# Fitting a minibinder to a Salinicola phosphohydrolase

A proline in a largely nonpolar loop is the landmark of this site on the target, a phosphohydrolase from Salinicola. An 89-residue minibinder lays its second and third helices against that loop and a nearby target helix.

Target sequence: MSFITTHSGHSVHMASPTPRMIDPVDIGRSLSRICRFGGHTRQHYSVAQHCVLASQFVPAEHQLTALMHDATEAYIGDMVSPLKALMPEFKRIEGRFWAAIAERFGLPGAMDPCIKNIDLILLATERRDLLCEGDSWDCLEGVVPLPMRIQPWSMDHAFGQWMARYEYLASQREAEVEFRRVAS

Starting binder: SGETPAERAARRARTQKALKVRVRELIRKLKAGEPIDKEEATRLMIAALGFRLAYLNDPDASPEAPDFKEYRRLLKELARLIDERVDRQ

In silico complex, binder last:
Amino acid sequence: MSFITTHSGHSVHMASPTPRMIDPVDIGRSLSRICRFGGHTRQHYSVAQHCVLASQFVPAEHQLTALMHDATEAYIGDMVSPLKALMPEFKRIEGRFWAAIAERFGLPGAMDPCIKNIDLILLATERRDLLCEGDSWDCLEGVVPLPMRIQPWSMDHAFGQWMARYEYLASQREAEVEFRRVAS
Amino acid sequence: SGETPAERAARRARTQKALKVRVRELIRKLKAGEPIDKEEATRLMIAALGFRLAYLNDPDASPEAPDFKEYRRLLKELARLIDERVDRQ
């Protein structure tokens, strides 16, 4: 079987995803039910909440990209980086999904570095607030976590917050595009 | 990029100096127990991390430069103070 059926009823093809197969409700619904850290946090903590947080701390022009930066996981799940390095076909499929998502929402194909930066800050914050104490992580050396504690959202709350954030950011882009068209 | 190595080094130095000023002020507030603007502090931390990563990836920049070593020490101090503030809440 080369496709999945999403919550909205779309058939999404793994080898050849297209922008018209991509639905923001499917993304928000899926990401709110996907646990960060493979579910090993003390409480449920969703990819949706992580993406909402990321979108709140980057410059305005990057906020929708930050909200969507893990959206491929709604379709193909997440693979830890060491395993991904051994499976180049997964990386290629992930790249095709990102291209379809970026085109669907008018995002740049290459993400601005501020998105990786907030992602690392959130990783440090999530480790501090949501995981049991363990060995230090080399990738977090020199990373300053957020100056507030993350309070995990339920699945339903995370979906609602992700959808509200998406609707707000999408409406801002539509207004900006219309302004540029009229002002030209 | 059309930026020369000398222009890149000058921009790097200006950015580093400006970030160090802002980081030192945040450290001062944290040590004094003063309230901090959490949103502004977060934007500073994003910019500060971005500078560190760009510096380490720049083939013309030495990670052993005294100014950069001081910069890294300031970020370690900031991280410690942030953790202490959050632990008290």
């Amino acid at each position: 079987m080369s496709f999945i059926t999403t919550h909205s009823g779309h058939s999404v093809h793994m080898a050849s995803p297209t922008p018209r197969m991509i639905d923001p409700v499917d993304i928000g619904r899926s990401l709110s039910r996907i646990c960060r850290f493979g579910g090993h946090t003390r409480q449920h903590y969703s990819v949706a909440q992580h993406c909402v947080l990321a979108s709140q701390f980057v410059p305005a022009e990057h906020q929708l990209t930050a909200l969507m930066h893990d959206a491929t996981e709604a379709y193909i799940g997440d693979m830890v980086s060491p395993l991904k390095a051994l499976m180049p076909e997964f990386k290629r499929i992930e790249g095709r999904f990102w291209a379809a998502i970026a085109e669907r929402f008018g995002l740049p194909g290459a993400m601005d570095p501020c998105i990786k930066n907030i992602d690392l800050i959130l990783l440090a914050t999530e480790r501090r607030d949501l995981l049991c104490e363990g060995d230090s992580w080399d990738c977090l050396e020199g990373v300053v976590p957020l100056p507030m504690r993350i309070q995990p959202w339920s699945m339903d709350h995370a979906f609602g917050q992700w959808m509200a954030r998406y609707e707000y950011l999408a409406s801002q882009r539509e207004a900006e595009v219309e302004f540029r068209r009229v002002a030209s | 990029s059309g930026e020369t190595p000398a222009e890149r080094a000058a921009r790097r130095a200006r950015t580093q100096k400006a970030l160090k000023v802002r980081v030192r002020e945040l450290i001062r507030k944290l040590k004094a127990g003063e309230p901090i603007d959490k949103e502004e502090a977060t934007r500073l931390m994003i910019a500060a991390l971005g500078f560190r990563l760009a510096y380490l990836n720049d083939p013309d920049a030495s990670p052993e430069a005294p100014d950069f070593k001081e910069y890294r020490r300031l970020l370690k101090e900031l991280a410690r103070l942030i953790d202490e503030r959050v632990d008290r809440q």

Every structure and every effect on binding described here comes from computation, not experiment. Each mutant is built on the best design so far, the incumbent, and its mutation is carried forward only if it ranks higher.

## Helix 3 and the target's loop

Binder Arg85, on helix 3, has no steady contact with the target. Does predicted binding rise after p.Arg85Trp? Yes, it rises, and this mutant becomes the incumbent. Trp85 rests against target Pro147, although binder Lys38 loses target Met148 and binder Met45 loses target Leu146. Aromatic rings pair well with proline, which probably explains the gain.

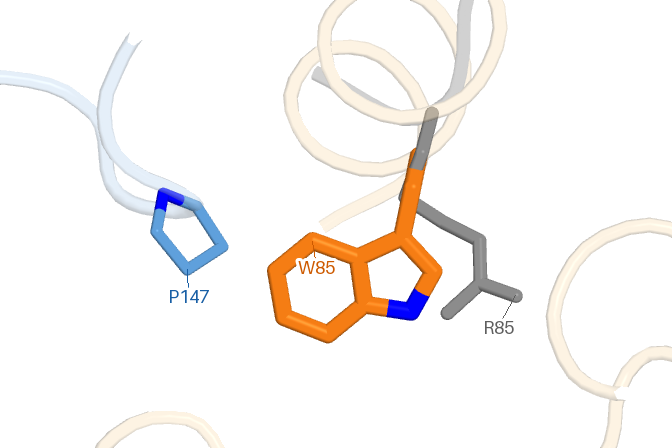
The p.Arg85Trp mutation beside target Pro147, with the old side chain gray, the new one orange and target residues blue. Throughout, dashed lines are the polar contacts of just the one model drawn; the text goes by what most predictions agree on, which may be fewer bonds.

Binder Lys76 also lacks a steady partner. Is p.Lys76Tyr worth making? Not for binding, as no change is expected. Tyr76 touches and hydrogen-bonds to target Glu141, but that bond may merely replace one with water.

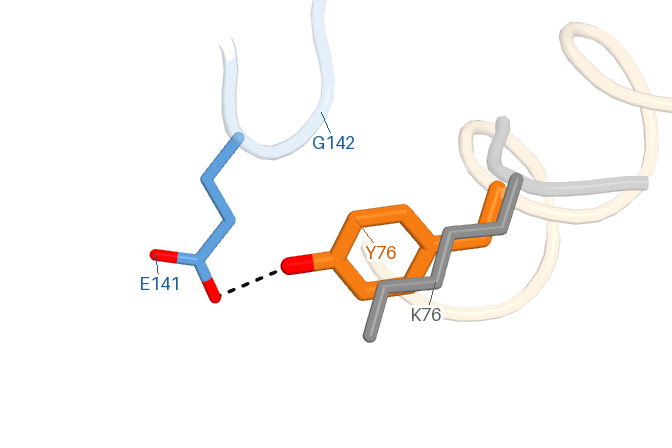
The p.Lys76Tyr mutation with target Glu141 and Gly142.

Binder Asp87 forms a salt bridge with target Arg149. Does the p.Asp87Arg mutant bind more tightly than the incumbent? No, it is predicted to bind about as tightly. Arg87 only grazes Arg149, suggesting that the lost bridge contributes little.

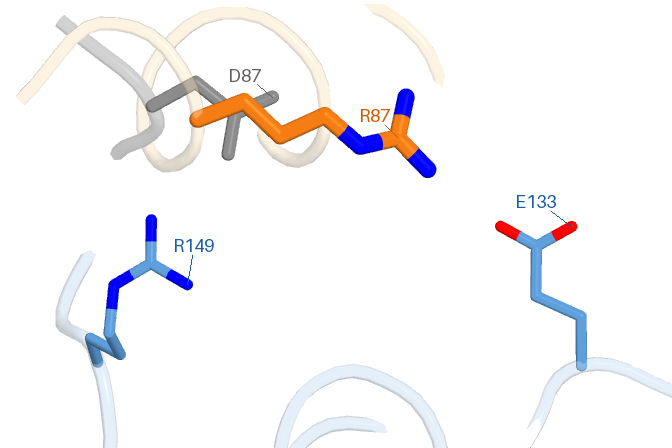
The p.Asp87Arg mutation with target Glu133 and Arg149.

Binder Asp83 makes a salt bridge with target Arg128. Is p.Asp83Glu an improvement? No, modelled binding is on par. The longer Glu83 keeps the negative charge and lies against Arg128 without the bridge, so the exact pairing seems unimportant.

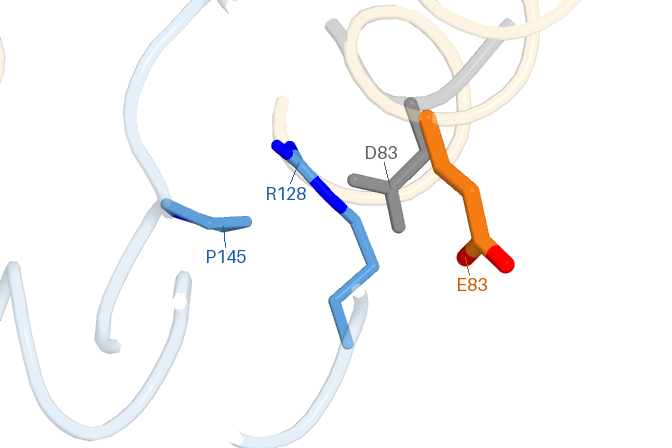
The p.Asp83Glu mutation with target Arg128 and Pro145.

Binder Val86 nestles among target Arg128, Pro147, Met148 and Arg149. How does p.Val86Glu affect the computed favourability of binding? It drops sharply. The mutant cannot be placed reliably on the target, so its contacts are unknown. Despite the two arginines, this niche probably needs nonpolar packing and penalizes a buried charge.

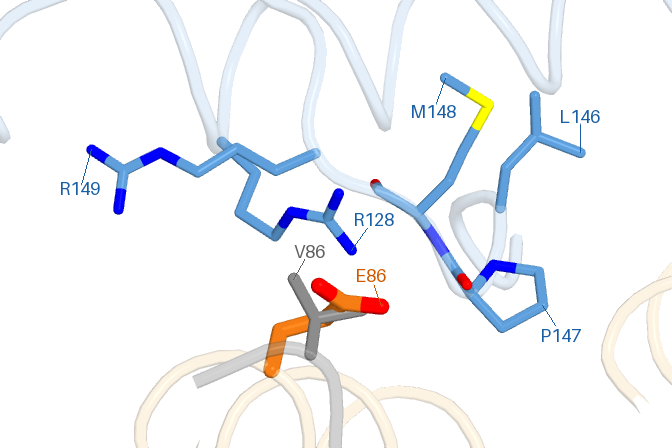
The p.Val86Glu mutation with target Arg128, Pro147, Met148 and Arg149.

## Helix 2 and its neighbours on helix 3

Binder Ile46, on helix 2, fits against target Phe57, Ile118 and Ile121. Does predicted binding rise after p.Ile46Trp? No, it falls. Trp46 gives up all three partners and meets target Pro59 instead. The indole is likely too bulky for the hydrophobic patch that isoleucine occupies.

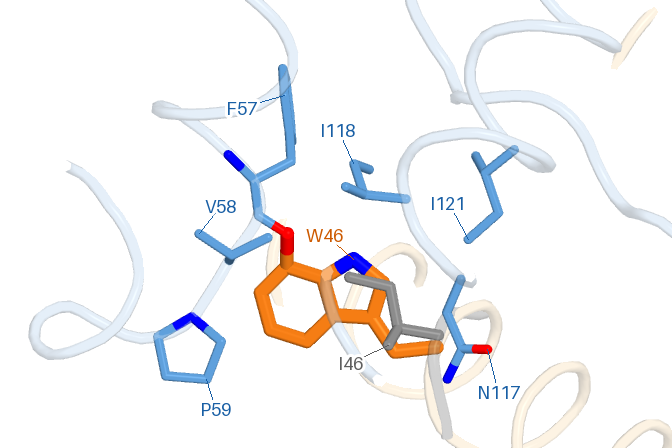
The p.Ile46Trp mutation with target Phe57, Pro59, Ile118 and Ile121.

Binder Met45 lies across target Val144 and Pro147. Is p.Met45Tyr worthwhile? Probably not, since binding is predicted to fall steeply. No trustworthy arrangement of the complex emerges. A long, rigid ring may not fit where methionine can bend along the loop.

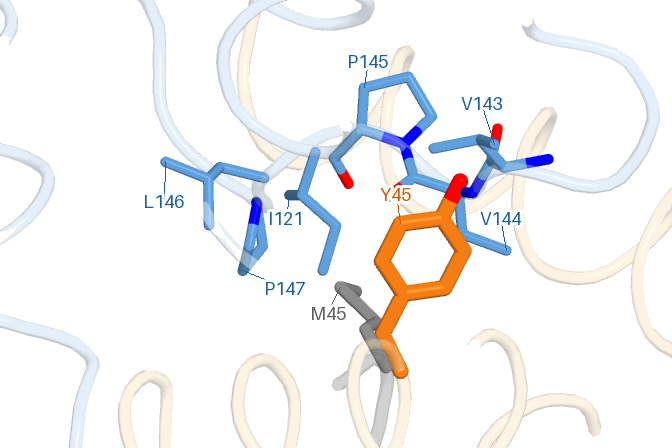
The p.Met45Tyr mutant laid onto the earlier design's pose, with target Ile121 and Val143 through Pro147.

Back on helix 3, binder Lys76 still has no lasting contact. Does the p.Lys76Ser mutant hold the target more tightly? No, about as tightly in the model. Ser76 just brushes target Gly142. With tyrosine and serine both tolerated, size appears to matter little here.

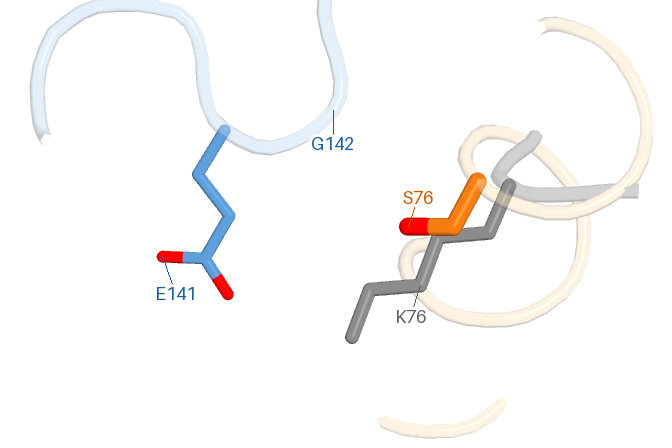
The p.Lys76Ser mutation with target Glu141 and Gly142.

Binder Ala41, on helix 2, scarcely reaches target Pro147. Does p.Ala41Leu improve on the incumbent? No, it is a predicted step backward. Leu41 does press against Pro147, and binder Met45 and Leu53 gain contacts, but binder Lys38 loses Pro147 and binder Thr42 loses target Leu146. The added bulk may disturb its neighbours, though the contacts alone do not settle the cause.

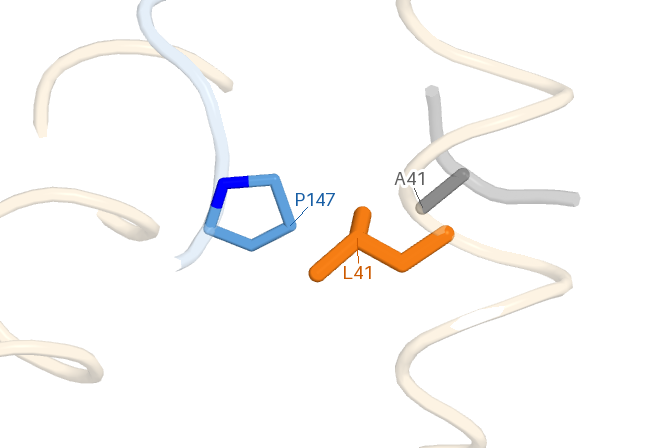
The p.Ala41Leu mutation with target Pro147.

Binder Leu49 leans on Asn117 and Leu120 of the target helix. What does p.Leu49Asn do to the computed favourability of binding? It goes up greatly, giving a new incumbent. Asn49 hydrogen-bonds to target Asn117 and sits against target Ile121 and Val143. The backbones of binder Ile46 and Gly50 also gain hydrogen bonds to Asn117. A smaller, polar side chain plausibly lets that target amide find partners that leucine had blocked.

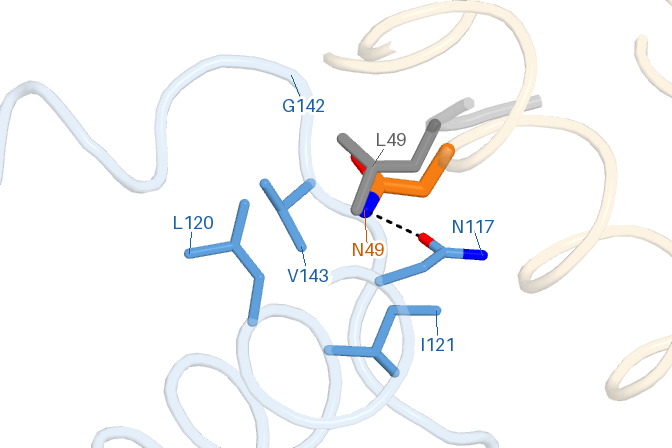
The p.Leu49Asn mutation with target Asn117, Leu120, Ile121 and Val143.

Binder Leu75, on helix 3, touches target Gly142 and Val144. Does predicted binding rise after p.Leu75Arg? No, it stays flat. Arg75 keeps both contacts and hydrogen-bonds to the Gly142 backbone, while binder Ile82 loses Val144. The gain and loss may cancel.

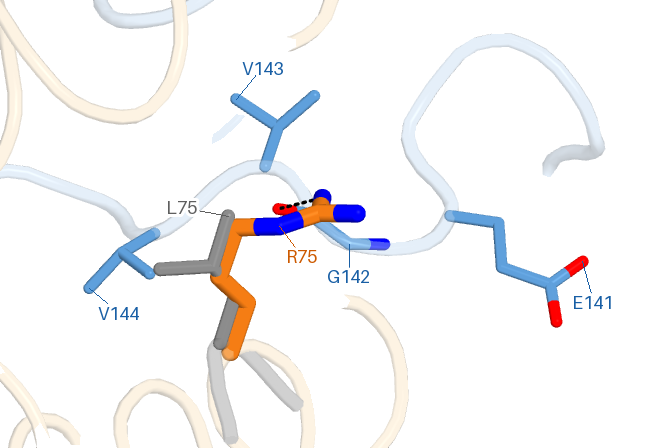
The p.Leu75Arg mutation with target Glu141 through Val144.

Binder Gly50, on helix 2, hydrogen-bonds through its backbone to target Asn117. Is p.Gly50Ser worth a try? Not for binding, which is expected to stay level. Ser50 keeps the same bond, and binder Ile82 loses target Val144. Because the bond uses the main chain, the added hydroxyl probably has little to offer.

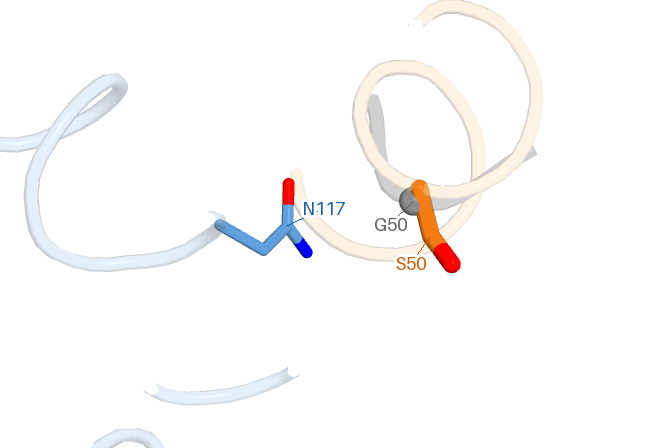
The p.Gly50Ser mutation with target Asn117.

Binder Met45 now contacts target Val144, Leu146 and Pro147. Does the p.Met45Ile mutant bind more tightly than the incumbent? Yes, it is predicted to, and it takes over. Ile45 retains Val144 and Pro147, and binder Lys38 and Thr42 now reach Pro147 too. Binder Asn49 moves its hydrogen bond from target Asn117 to the Val144 backbone, while binder Leu75 and Ile82 lose target Gly142 and Val144, respectively. Compact isoleucine may let helix 2 settle against the loop in a way that bulky tyrosine cannot.

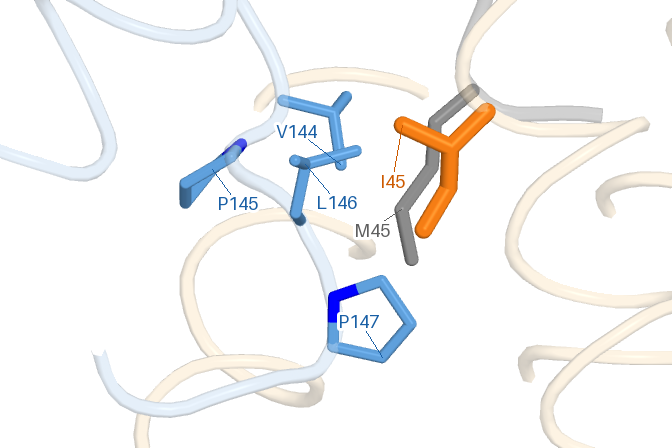
The p.Met45Ile mutation with target Val144 through Pro147.

## The rim of the interface

Binder Lys38, on helix 2, lies along target Pro147 and Met148. Is p.Lys38Val an improvement? No, predicted binding is on par. The shorter Val38 makes only glancing contact with Pro147, so lysine's packing here seems dispensable.

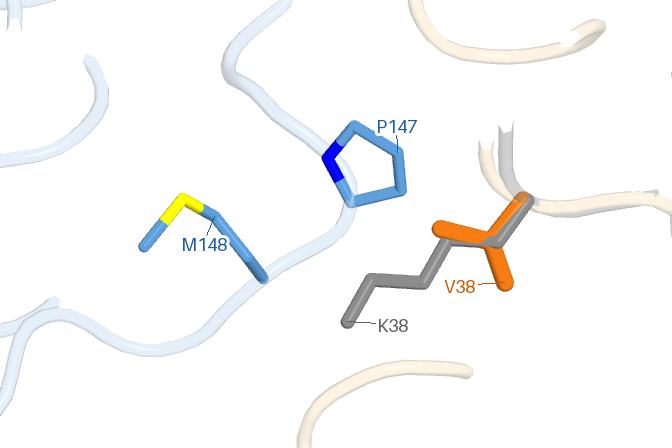
The p.Lys38Val mutation with target Pro147 and Met148.

Binder Asp87 still pairs with target Arg149. How does p.Asp87Arg affect the computed favourability of binding in this newer incumbent? It is essentially unaffected. Arg87 again hardly meets Arg149, while binder Val86 gains a backbone hydrogen bond to that residue and binder Ile82 reaches target Pro145. The salt bridge again appears optional.

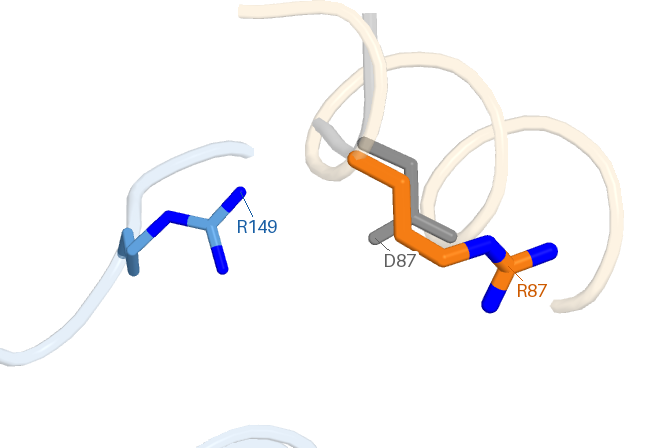
The p.Asp87Arg mutation with target Arg149.

Binder Leu53, on helix 2, covers target Lys116, Asn117 and Leu120. Does predicted binding rise after p.Leu53Glu? No, it holds steady. Glu53 retains only Leu120. This position may be exposed enough for a charge to stay hydrated.

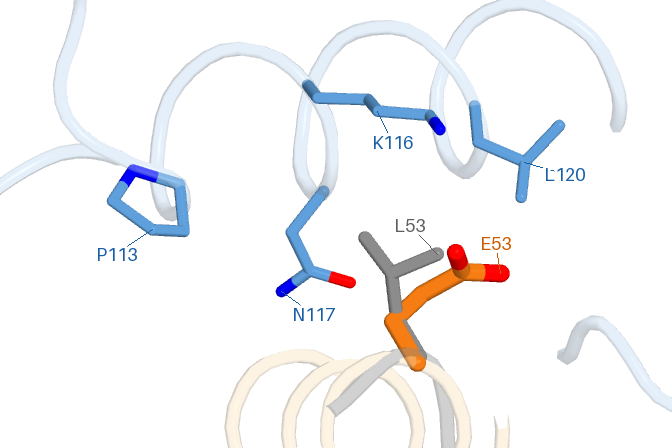
The p.Leu53Glu mutation with target Pro113, Lys116, Asn117 and Leu120.

## The whole interface

The best design carries p.Met45Ile + p.Leu49Asn + p.Arg85Trp, and its predicted binding is far better than that of the starting design.

Final binder: SGETPAERAARRARTQKALKVRVRELIRKLKAGEPIDKEEATRLIIAANGFRLAYLNDPDASPEAPDFKEYRRLLKELARLIDEWVDRQ

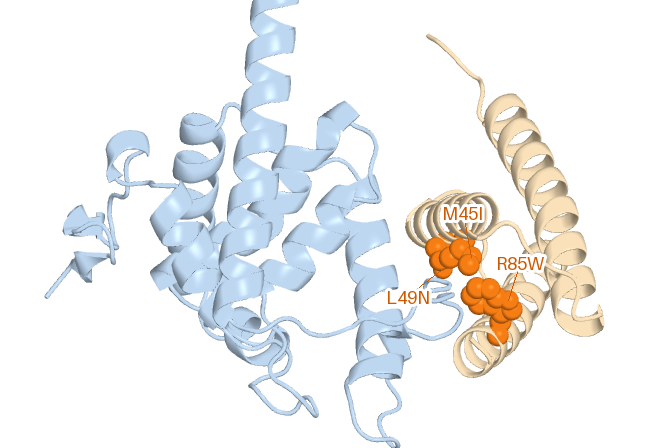
The final complex, with the target pale blue, the binder pale orange and side chains that differ from the start as orange spheres.

## What this target wants from a binder

The predictions favor a close nonpolar fit around target Val144 and Pro147, supplied by compact Ile45, aromatic Trp85 and small Val86 on the binder. Binder Ile46 provides a branched hydrocarbon for target Phe57 and Ile121. Binder position 49 does much better with a small amide than with leucine, probably because hydrogen-bond partners lie nearby in target Asn117 and the loop backbone.

The predictions disfavor extra bulk at binder position 41, large aromatic rings at 45 and 46, and a negative charge at 86. The substitutions tried at binder positions 38, 50, 53, 75, 76, 83 and 87 make little difference, even when they add a hydrogen bond or remove a salt bridge. Side-chain size and polarity at the core of the interface deserve attention first.